# Side-chain replacements in an antibody Fv against the ITK SH2 domain

A glutamate, set beside a lysine in a surface loop, marked the site studied on the SH2 domain of human tyrosine-protein kinase ITK/TSK. All structures and binding outcomes described here were predicted by computation, and none was measured.

Target sequence: WYNKSISRDKAEKLLLDTGKEGAFMVRDSRTAGTYTVSVFTKAVVSENNPCIKHYHIKETNDNPKRYYVAEKYVFDSIPLLINYHQHNGGGLVTRLRYPV

Starting Fv: VH: QVQLVQSGAEVKKPGASVKVSCKASGYTFTDHFINWVRQATGQGLEWMGWMDPRDGEIGYAQKFQGRVTMTRNTSISTAYMELSSLRSEDTAVYYCARDKGGAISEDEDNEDVWGQGTTVTVSS VL: QSVLTQPPSVSAAPGQKVTISCSGSSSNIGNGFVYWYQQLPGTAPKLLIYSSSKRPSGIPDRFSGSKSGTSATLGITGLQTGDEADYYCGTYDTSSNGTPVFGGGTKLTVL

Predicted complex (target, then binder):
């Protein structure tokens, strides 16, 4: 599910082309050393609610640092974060179902 | 312009049920959990449960398990909380609030949103 | 029986500084982020601090938040009579799959 050096626009195209609810990837963010989860949903599509959502993977100030997309669910690693959100929606627009 | 608007005050007798509505506007209703929180006069905030509007998944506080039902109607962007077998101790203001601890996409603001509150009075 | 412990009341004179403490455990404050709410009489709670130390737009910088270990602190400087309210800390308990928990509230009196 990790796609290094892919742009936001390319990630959107790949996810749209799958047509699968919960198709997702982790990609590099614009800020070096940080990551984004991008996910496709068919649920509601409007001008103000795009079918691709991008969630920045944030880091705590702990040592060692921990990772989250939702402050209520914090993880020791990005793989653990992804595994949780594959099994639970956890406040994402949809569950992470299909790695791209 | 993000808001949650709740139904009006209710007066109930012990043993009855109450159903409070919470209509969302200004955001995509299915993107955020709704929490229900109540507050008796002169008391603190008491979390009752969360509801995921996307699929109707819920998590109830143990104290209310068996008496509370949280639902939604996504076509009208409305959440509902129903509390049955009312007692005088259930007299409180009931709030819906958009969950603050959820995931926020890069394109959204994480706005603090509470309903105005619904007063439920349980008296004989 | 609030999960998070706050002093029941604090008071200070206008212009002074006050702090409000919030004590929890490793499964809530220790592992998570702290939120602070102000509740003026007859109104819904209003967010003052999120992510332990950040202020929403429109909240003046005389309100501050910090967290250390399993405890959090709300600081209020330059006290005004309009700050007289109830203040609640809140967080998410990681041992209960992200269940919200609140403090019992602190009544601030501005004398």
């Amino acid at each position: 599910w990790y796609n290094k050096s892919i742009s936001r626009d390319k990630a959107e195209k790949l996810l749209l082309d799958t047509g699968k609810e919960g198709a997702f990837m982790v990609r590099d963010s614009r800020t070096a050393g940080t990551y984004t989860v991008s996910v496709f949903t068919k649920a509601v599509v409007s001008e103000n609610n795009p079918c691709i959502k991008h969630y920045h993977i944030k880091e705590t100030n702990d040592n060692p640092k921990r990772y989250y997309v939702a402050e209520k669910y914090v993880f020791d690693s990005i793989p653990l974060l992804i595994n949780y959100h594959q099994h639970n929606g956890g406040g994402l627009v949809t569950r992470l179902r299909y790695p791209v | 312009q993000v808001q949650l608007v709740q139904s009006g005050a209710e007066v109930k007798k012990p043993g009855a049920s109450v159903k409070v509505s919470c209509k969302a506007s200004g955001y995509t209703f299915t993107d955020h959990f709704i929490n229900w929180v109540r507050q008796a006069t002169g008391q603190g905030l008491e979390w009752m449960g969360w509801m995921d509007p996307r699929d109707g998944e819920i998590g109830y506080a143990q104290k209310f398990q068996g008496r509370v039902t949280m639902t939604r109607n996504t076509s009208i962007s409305t959440a509902y909380m129903e509390l049955s077998s009312l007692r005088s101790e259930d007299t409180a203001v009931y709030y819906c609030a958009r969950d603050k601890g959820g995931a926020i996409s890069e394109d959204e603001d994480n706005e603090d949103v509470w309903g105005q509150g619904t007063t439920v009075t349980v008296s004989s | 029986q609030s999960v998070l412990t706050q002093p029941p009341s604090v008071s200070a004179a206008p212009g002074q500084k006050v702090t409000i403490s919030c004590s929890g455990s490793s499964s809530n404050i220790g592992n998570g982020f702290v939120y602070w709410y102000q509740q003026l009489p007859g109104t819904a709670p209003k967010l003052l601090i999120y992510s332990s130390s950040k202020r929403p737009s429109g909240i003046p910088d005389r309100f501050s938040g910090s967290k250390s270990g399993t405890s959090a602190t709300l600081g209020i400087t330059g006290l005004q009579t309009g700050d007289e309210a109830d203040y609640y800390c809140g967080t998410y308990d990681t041992s209960s799959n992200g269940t919200p928990v609140f403090g019992g509230g602190t009544k601030l009196t501005v004398l």

Antibody residues are labelled HC (heavy chain) or LC (light chain) and numbered sequentially along each chain; unlabelled residues belong to the target. Initially, CDR-H3 reached from R8 past H54 and Y55 to K72, while LC Y35 and LC S51 hydrogen-bonded to E71. Each step was compared with the parent, the best design up to that point.

## Step 1. HC 55

Replacing D with W at HC position 55, in CDR-H2, gave a design that outperformed the parent in silico and was carried forward. The aspartate had no stable partner, whereas tryptophan lay against A43 and T94 and hydrogen-bonded to the V93 backbone. The large indole probably reached surface that the short acid could not.

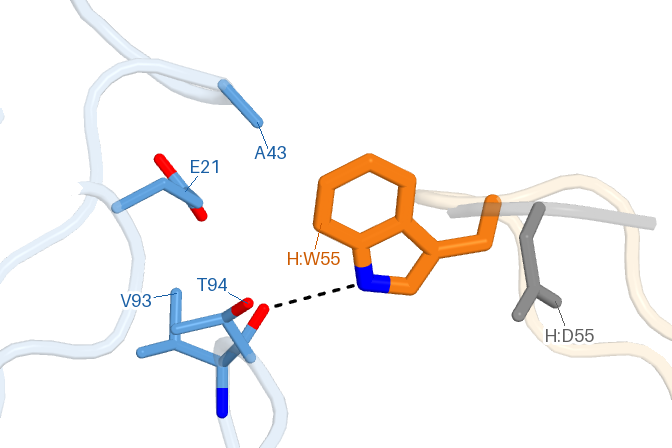
D to W at HC position 55 near E21, A43, V93 and T94, with the old side chain gray, the new one orange and target residues blue. The close-ups each come from a single predicted structure, whose polar contacts are dashed; some don't hold up in repeat predictions, and the text doesn't count them.

## Step 2. HC 99 and 108

With D to W at HC position 99 and E to K at HC position 108, the design underperformed badly in silico. These CDR-H3 acids had formed salt bridges with K72 and K53, respectively. Neither new residue held a contact and the pose moved, plausibly reflecting added bulk and a poorer charge match to the lysines.

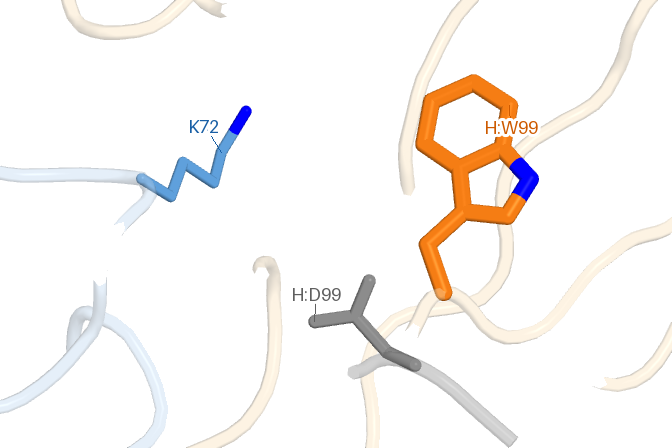
D to W at HC position 99, with K72.

## Step 3. HC 57

E to D at HC position 57 left predicted performance about level and was not kept. Neither acid engaged the target consistently from this CDR-H2 site, and new hydrogen bonds from HC R54 to the A43 and V44 backbones brought no evident benefit.

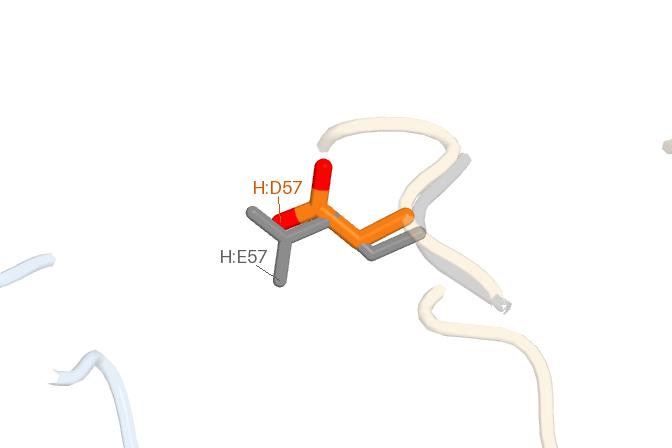
E to D at HC position 57, with no target residue near enough to draw.

## Step 4. HC 55 and 105

Together, W to Y at HC position 55 and S to Y at HC position 105 roughly matched the parent, which was retained. HC Y55 preserved the V93 backbone bond and T94 packing, suggesting that another hydrogen-bonding aromatic could serve. In CDR-H3, HC Y105 rested on K53 and Y55 as serine had.

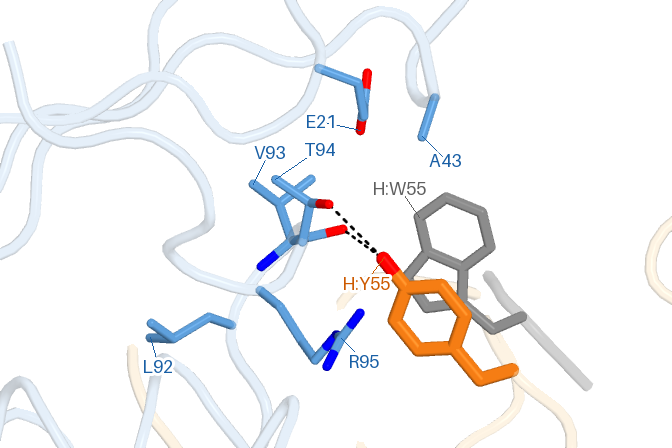
W to Y at HC position 55, with A43, V93 and T94.

## Step 5. HC 105 and LC 33

Pairing S to Y at HC position 105 with F to I at LC position 33 underperformed in silico. Both sites kept their partners, although salt bridges to K53 and R8 disappeared elsewhere. Since HC Y105 had been tolerated in step 4, the CDR-L1 isoleucine was the likelier cause, perhaps covering Y68, E71 and V74 less well than a flat ring.

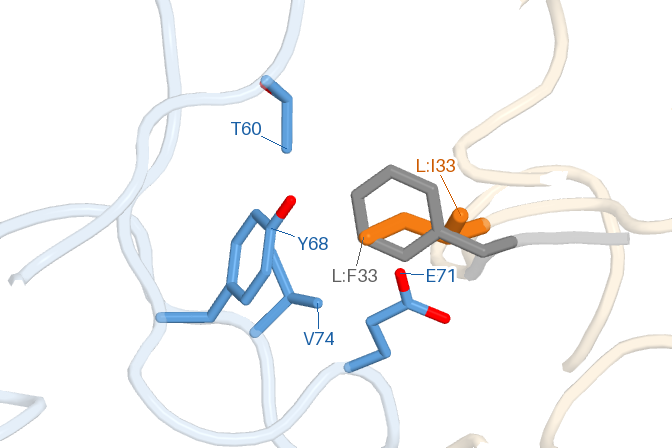
F to I at LC position 33, with T60, Y68, E71 and V74.

## Step 6. HC 105, LC 92 and 98

A variant carrying S to D at HC position 105, Y to D at LC position 92 and G to F at LC position 98 underperformed in silico. HC D105 bonded to the H54 backbone, while in CDR-L3 LC D92 formed a salt bridge with K72 and LC F98 leaned on it. However, the Fv shifted and lost backbone bonds with K72 and Y73 and packing against V69, which may have outweighed those gains.

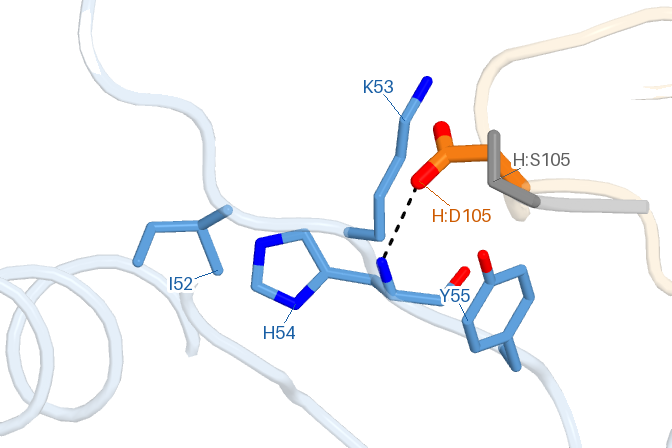
S to D at HC position 105, with K53, H54 and Y55.

## Step 7. LC 51

S to Y at LC position 51, in CDR-L2, underperformed the parent in silico. Serine had donated a hydrogen bond to E71; tyrosine only grazed K58, and the pose changed. The ring was probably too long to place its hydroxyl at the glutamate.

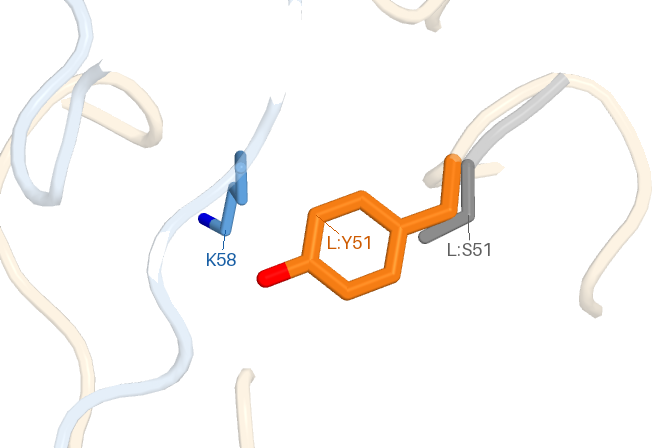
S to Y at LC position 51 near K58, with the old binder overlaid on the new pose.

## Step 8. HC 28, LC 92 and 98

The combination of T to F at HC position 28, Y to Q at LC position 92 and G to Y at LC position 98 outperformed the parent in silico and succeeded it. In CDR-H1, a marginal contact with N49 gave way to packing against S46. LC Y98 took over the K72 packing that LC Y92 had supplied, and in a shifted pose HC F33 and HC W50 joined it. Aromatic rings suit lysine's long aliphatic stem, but similar contacts arose in step 6, so they were at most a partial explanation.

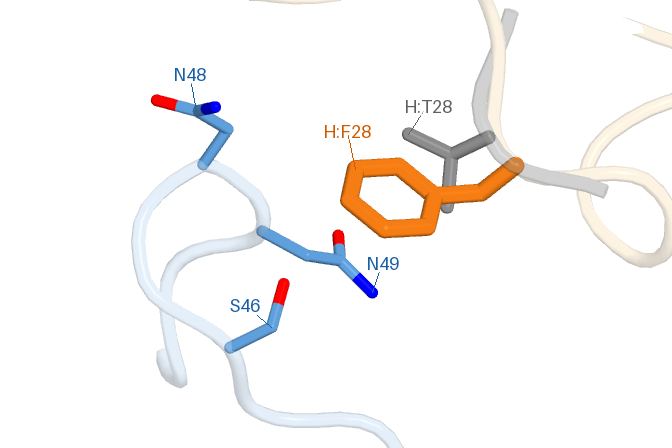
T to F at HC position 28, with S46, N48 and N49.

## Step 9. LC 99 and 100

After T to V at LC position 99 and P to Y at LC position 100, the design outperformed its parent in silico and was adopted. Neither original CDR-L3 residue had a lasting contact, LC Y100 merely brushed E71 and K72, and the salt bridge from HC D99 to K72 vanished. The contacts did not explain the gain.

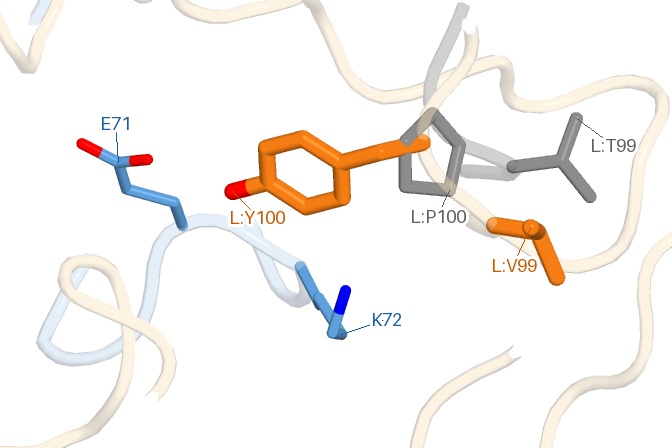
T to V at LC position 99 and P to Y at LC position 100, with E71 and K72.

## Step 10. HC 55 and 107, LC 98

W to L at HC position 55, D to Q at HC position 107 and Y to Q at LC position 98 jointly underperformed in silico. The tryptophan had by then settled against G89, T94 and R95 and bonded to the L92 backbone; leucine kept none of this. HC Q107 gave up a salt bridge to R8, while LC Q98 still held K72. Given step 1, losing the indole probably contributed.

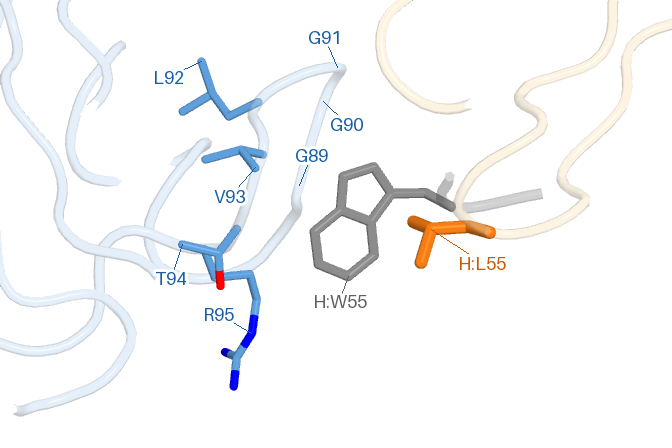
W to L at HC position 55, with target residues G89 through R95.

## Step 11. HC 33 and 104, LC 92

Combining F to N at HC position 33, I to N at HC position 104 and Q to K at LC position 92 underperformed by a wide margin in silico. The complex could not be modelled reliably, leaving the new contacts unknown. Possible causes included removing the CDR-H1 ring from K72 and G91 and placing a positive charge near K72.

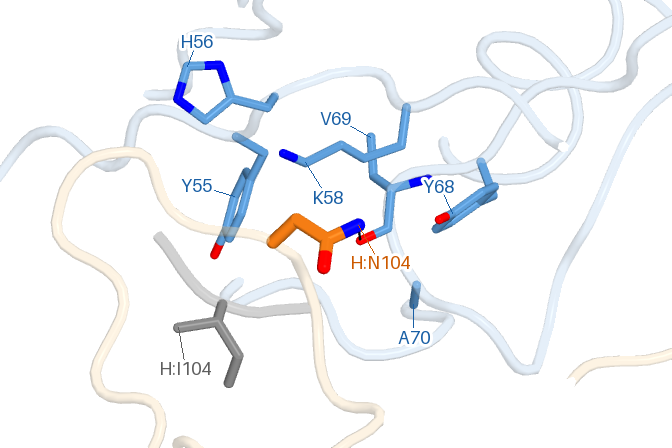
I to N at HC position 104, with Y55, H56 and V69.

## Step 12. HC 107

D to Y at HC position 107 performed on a par with the parent in silico and was set aside. Packing against R8 replaced the salt bridge to it. Arginine's flat, charged end can partner either a carboxylate or a ring, which may explain the even trade.

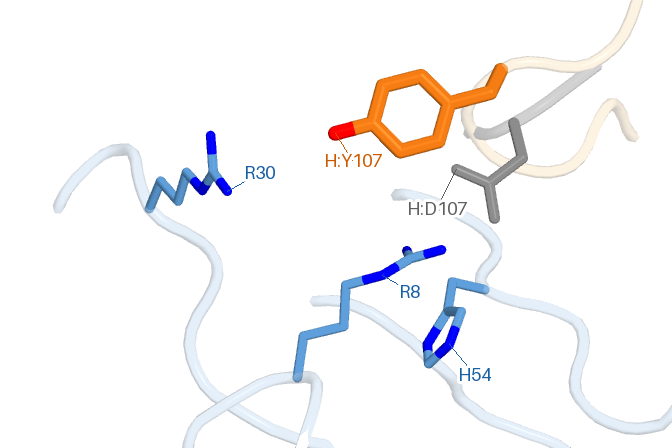
D to Y at HC position 107, with R8, R30 and H54.

## Step 13. HC 54

R to F at HC position 54 made no appreciable difference in silico, so the parent stood. Phenylalanine extended this CDR-H2 contact from V93 to A43 and V44, while HC E108 lost its salt bridge to K53. Extra nonpolar contact here gave no net advantage.

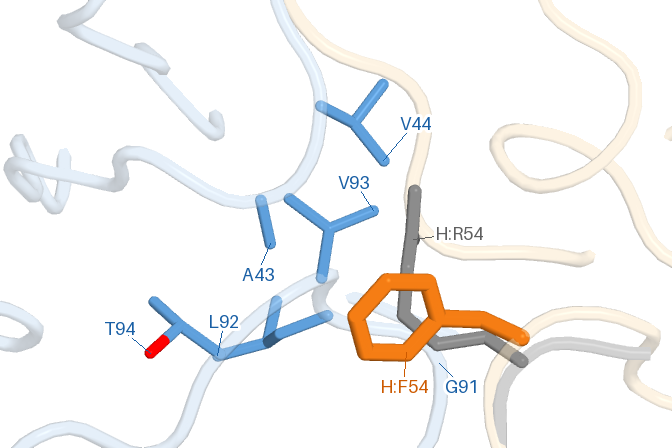
R to F at HC position 54, with A43, V44 and V93.

## Step 14. HC 104 and LC 92

The variant with I to P at HC position 104 and Q to D at LC position 92 strongly underperformed in silico. HC 104 touched the target only lightly in either form, and LC D92 exchanged a bond to the E71 backbone for a salt bridge with K72. These contacts hardly accounted for so large a drop; proline may have strained CDR-H3, or the acid may have been costly to bury.

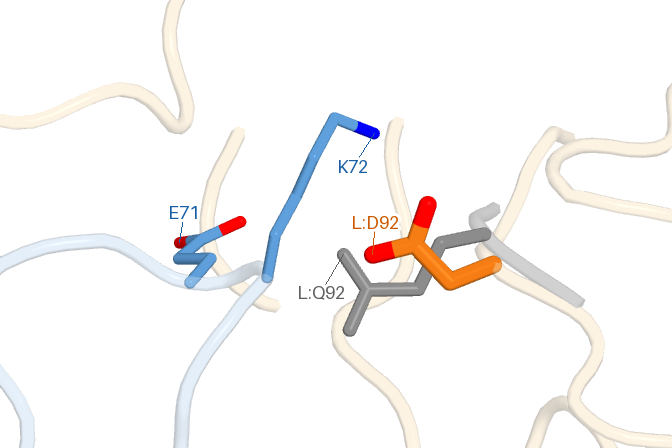
Q to D at LC position 92, with E71 and K72.

## Step 15. HC 54, 101 and 103

Three HC replacements, R to Y at position 54, G to K at position 101 and A to M at position 103, underperformed severely in silico. No trustworthy pose emerged. In the parent, HC G101 bonded backbone to backbone with E71, and HC A103 nestled among Y55, V69, G91 and L92. Long side chains probably did not fit where CDR-H3 approached so closely.

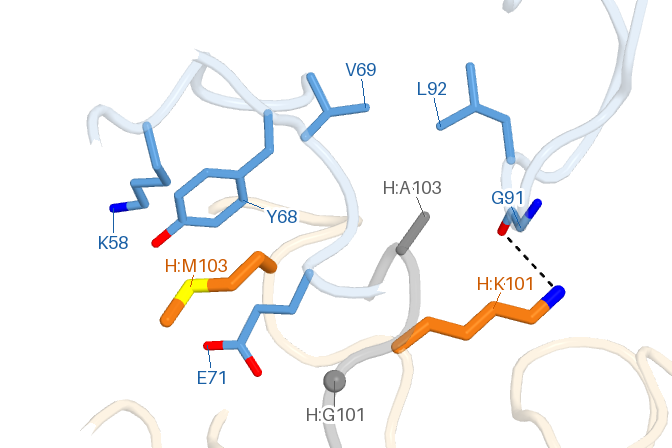
G to K at HC position 101 and A to M at HC position 103 near V69, E71, G91 and L92, with the old binder overlaid on the new pose.

## Step 16. LC 35

With Y to R at LC position 35, the design ran about even with the parent in silico and was not adopted. The CDR-L1 tyrosine had hydrogen-bonded to E71 and lain against it, whereas arginine formed a salt bridge. Either donor appeared to satisfy the carboxylate.

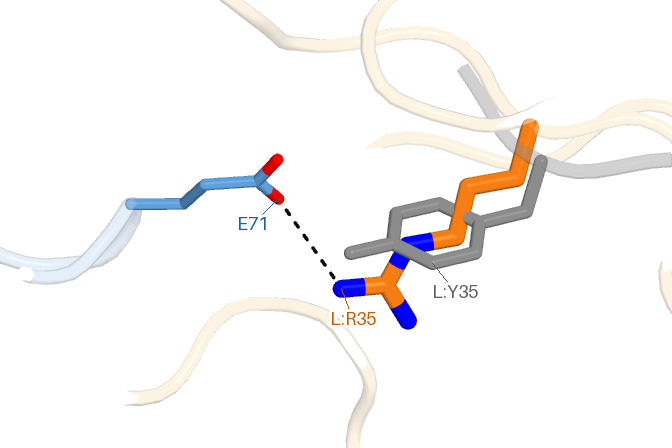
Y to R at LC position 35, with E71.

## Step 17. HC 54 and 103, LC 51

R to V at HC position 54, A to T at HC position 103 and S to K at LC position 51 together underperformed heavily in silico. HC V54 still met V93, and HC T103 gained a bond to the G91 backbone but lost V69. LC K51 paired with E71 yet sat close to K58. Charge repulsion and a branched polar group in a snug nonpolar site were both plausible causes.

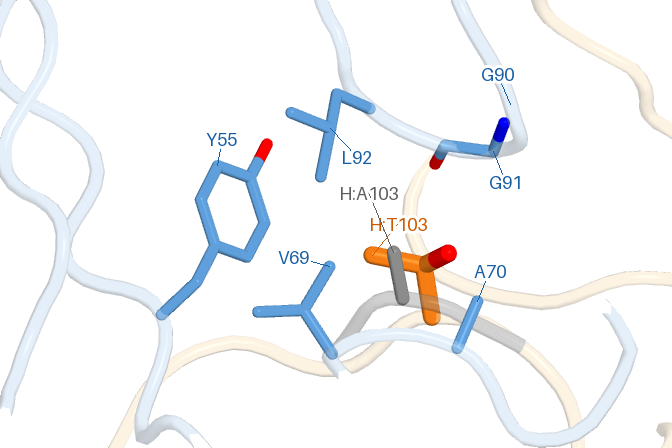
A to T at HC position 103, with Y55, V69, G91 and L92.

## Final design and target preferences

The design from step 9 was the best overall and far outperformed the starting Fv in silico, with a confidently modelled interface. Its replacements were HC F28 and W55, and LC Q92, Y98, V99 and Y100.

Final Fv: VH: QVQLVQSGAEVKKPGASVKVSCKASGYFFTDHFINWVRQATGQGLEWMGWMDPRWGEIGYAQKFQGRVTMTRNTSISTAYMELSSLRSEDTAVYYCARDKGGAISEDEDNEDVWGQGTTVTVSS VL: QSVLTQPPSVSAAPGQKVTISCSGSSSNIGNGFVYWYQQLPGTAPKLLIYSSSKRPSGIPDRFSGSKSGTSATLGITGLQTGDEADYYCGTQDTSSNYVYVFGGGTKLTVL

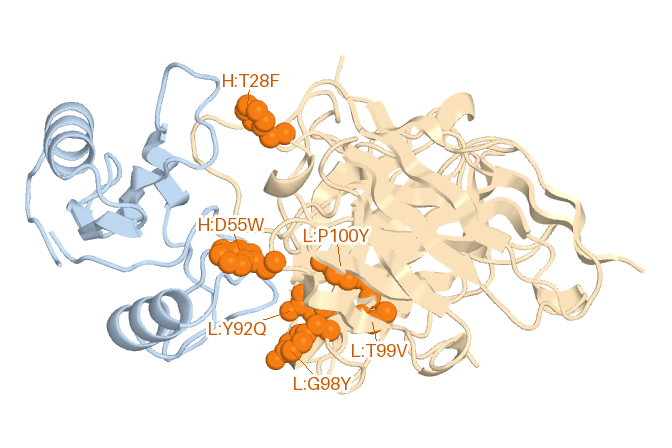
The final complex, with the target pale blue, the binder pale orange and side chains that differ from the start as orange spheres.

The predictions favored a hydrogen-bonding aromatic at HC 55, against the G89 to R95 loop, the only gain traced to a single replacement. They also favored donors around E71: a small serine at LC 51, and tyrosine or arginine at LC 35. Less directly, combined replacements supported rings at HC 33 and LC 98 around K72, phenylalanine at LC 33 and neutral glutamine at LC 92. In CDR-H3, the preferred design kept HC G101 and A103 small and directed acids at HC 106 to 108 toward R8 and K53, although tyrosine served equally at HC 107.

The models disfavored bulk at LC 51. They also disfavored combinations that enlarged HC 101 or 103, charged LC 92, replaced HC I104 with proline or asparagine, or removed the acids at both HC 99 and 108. A new salt bridge alone was no assurance of better predicted binding.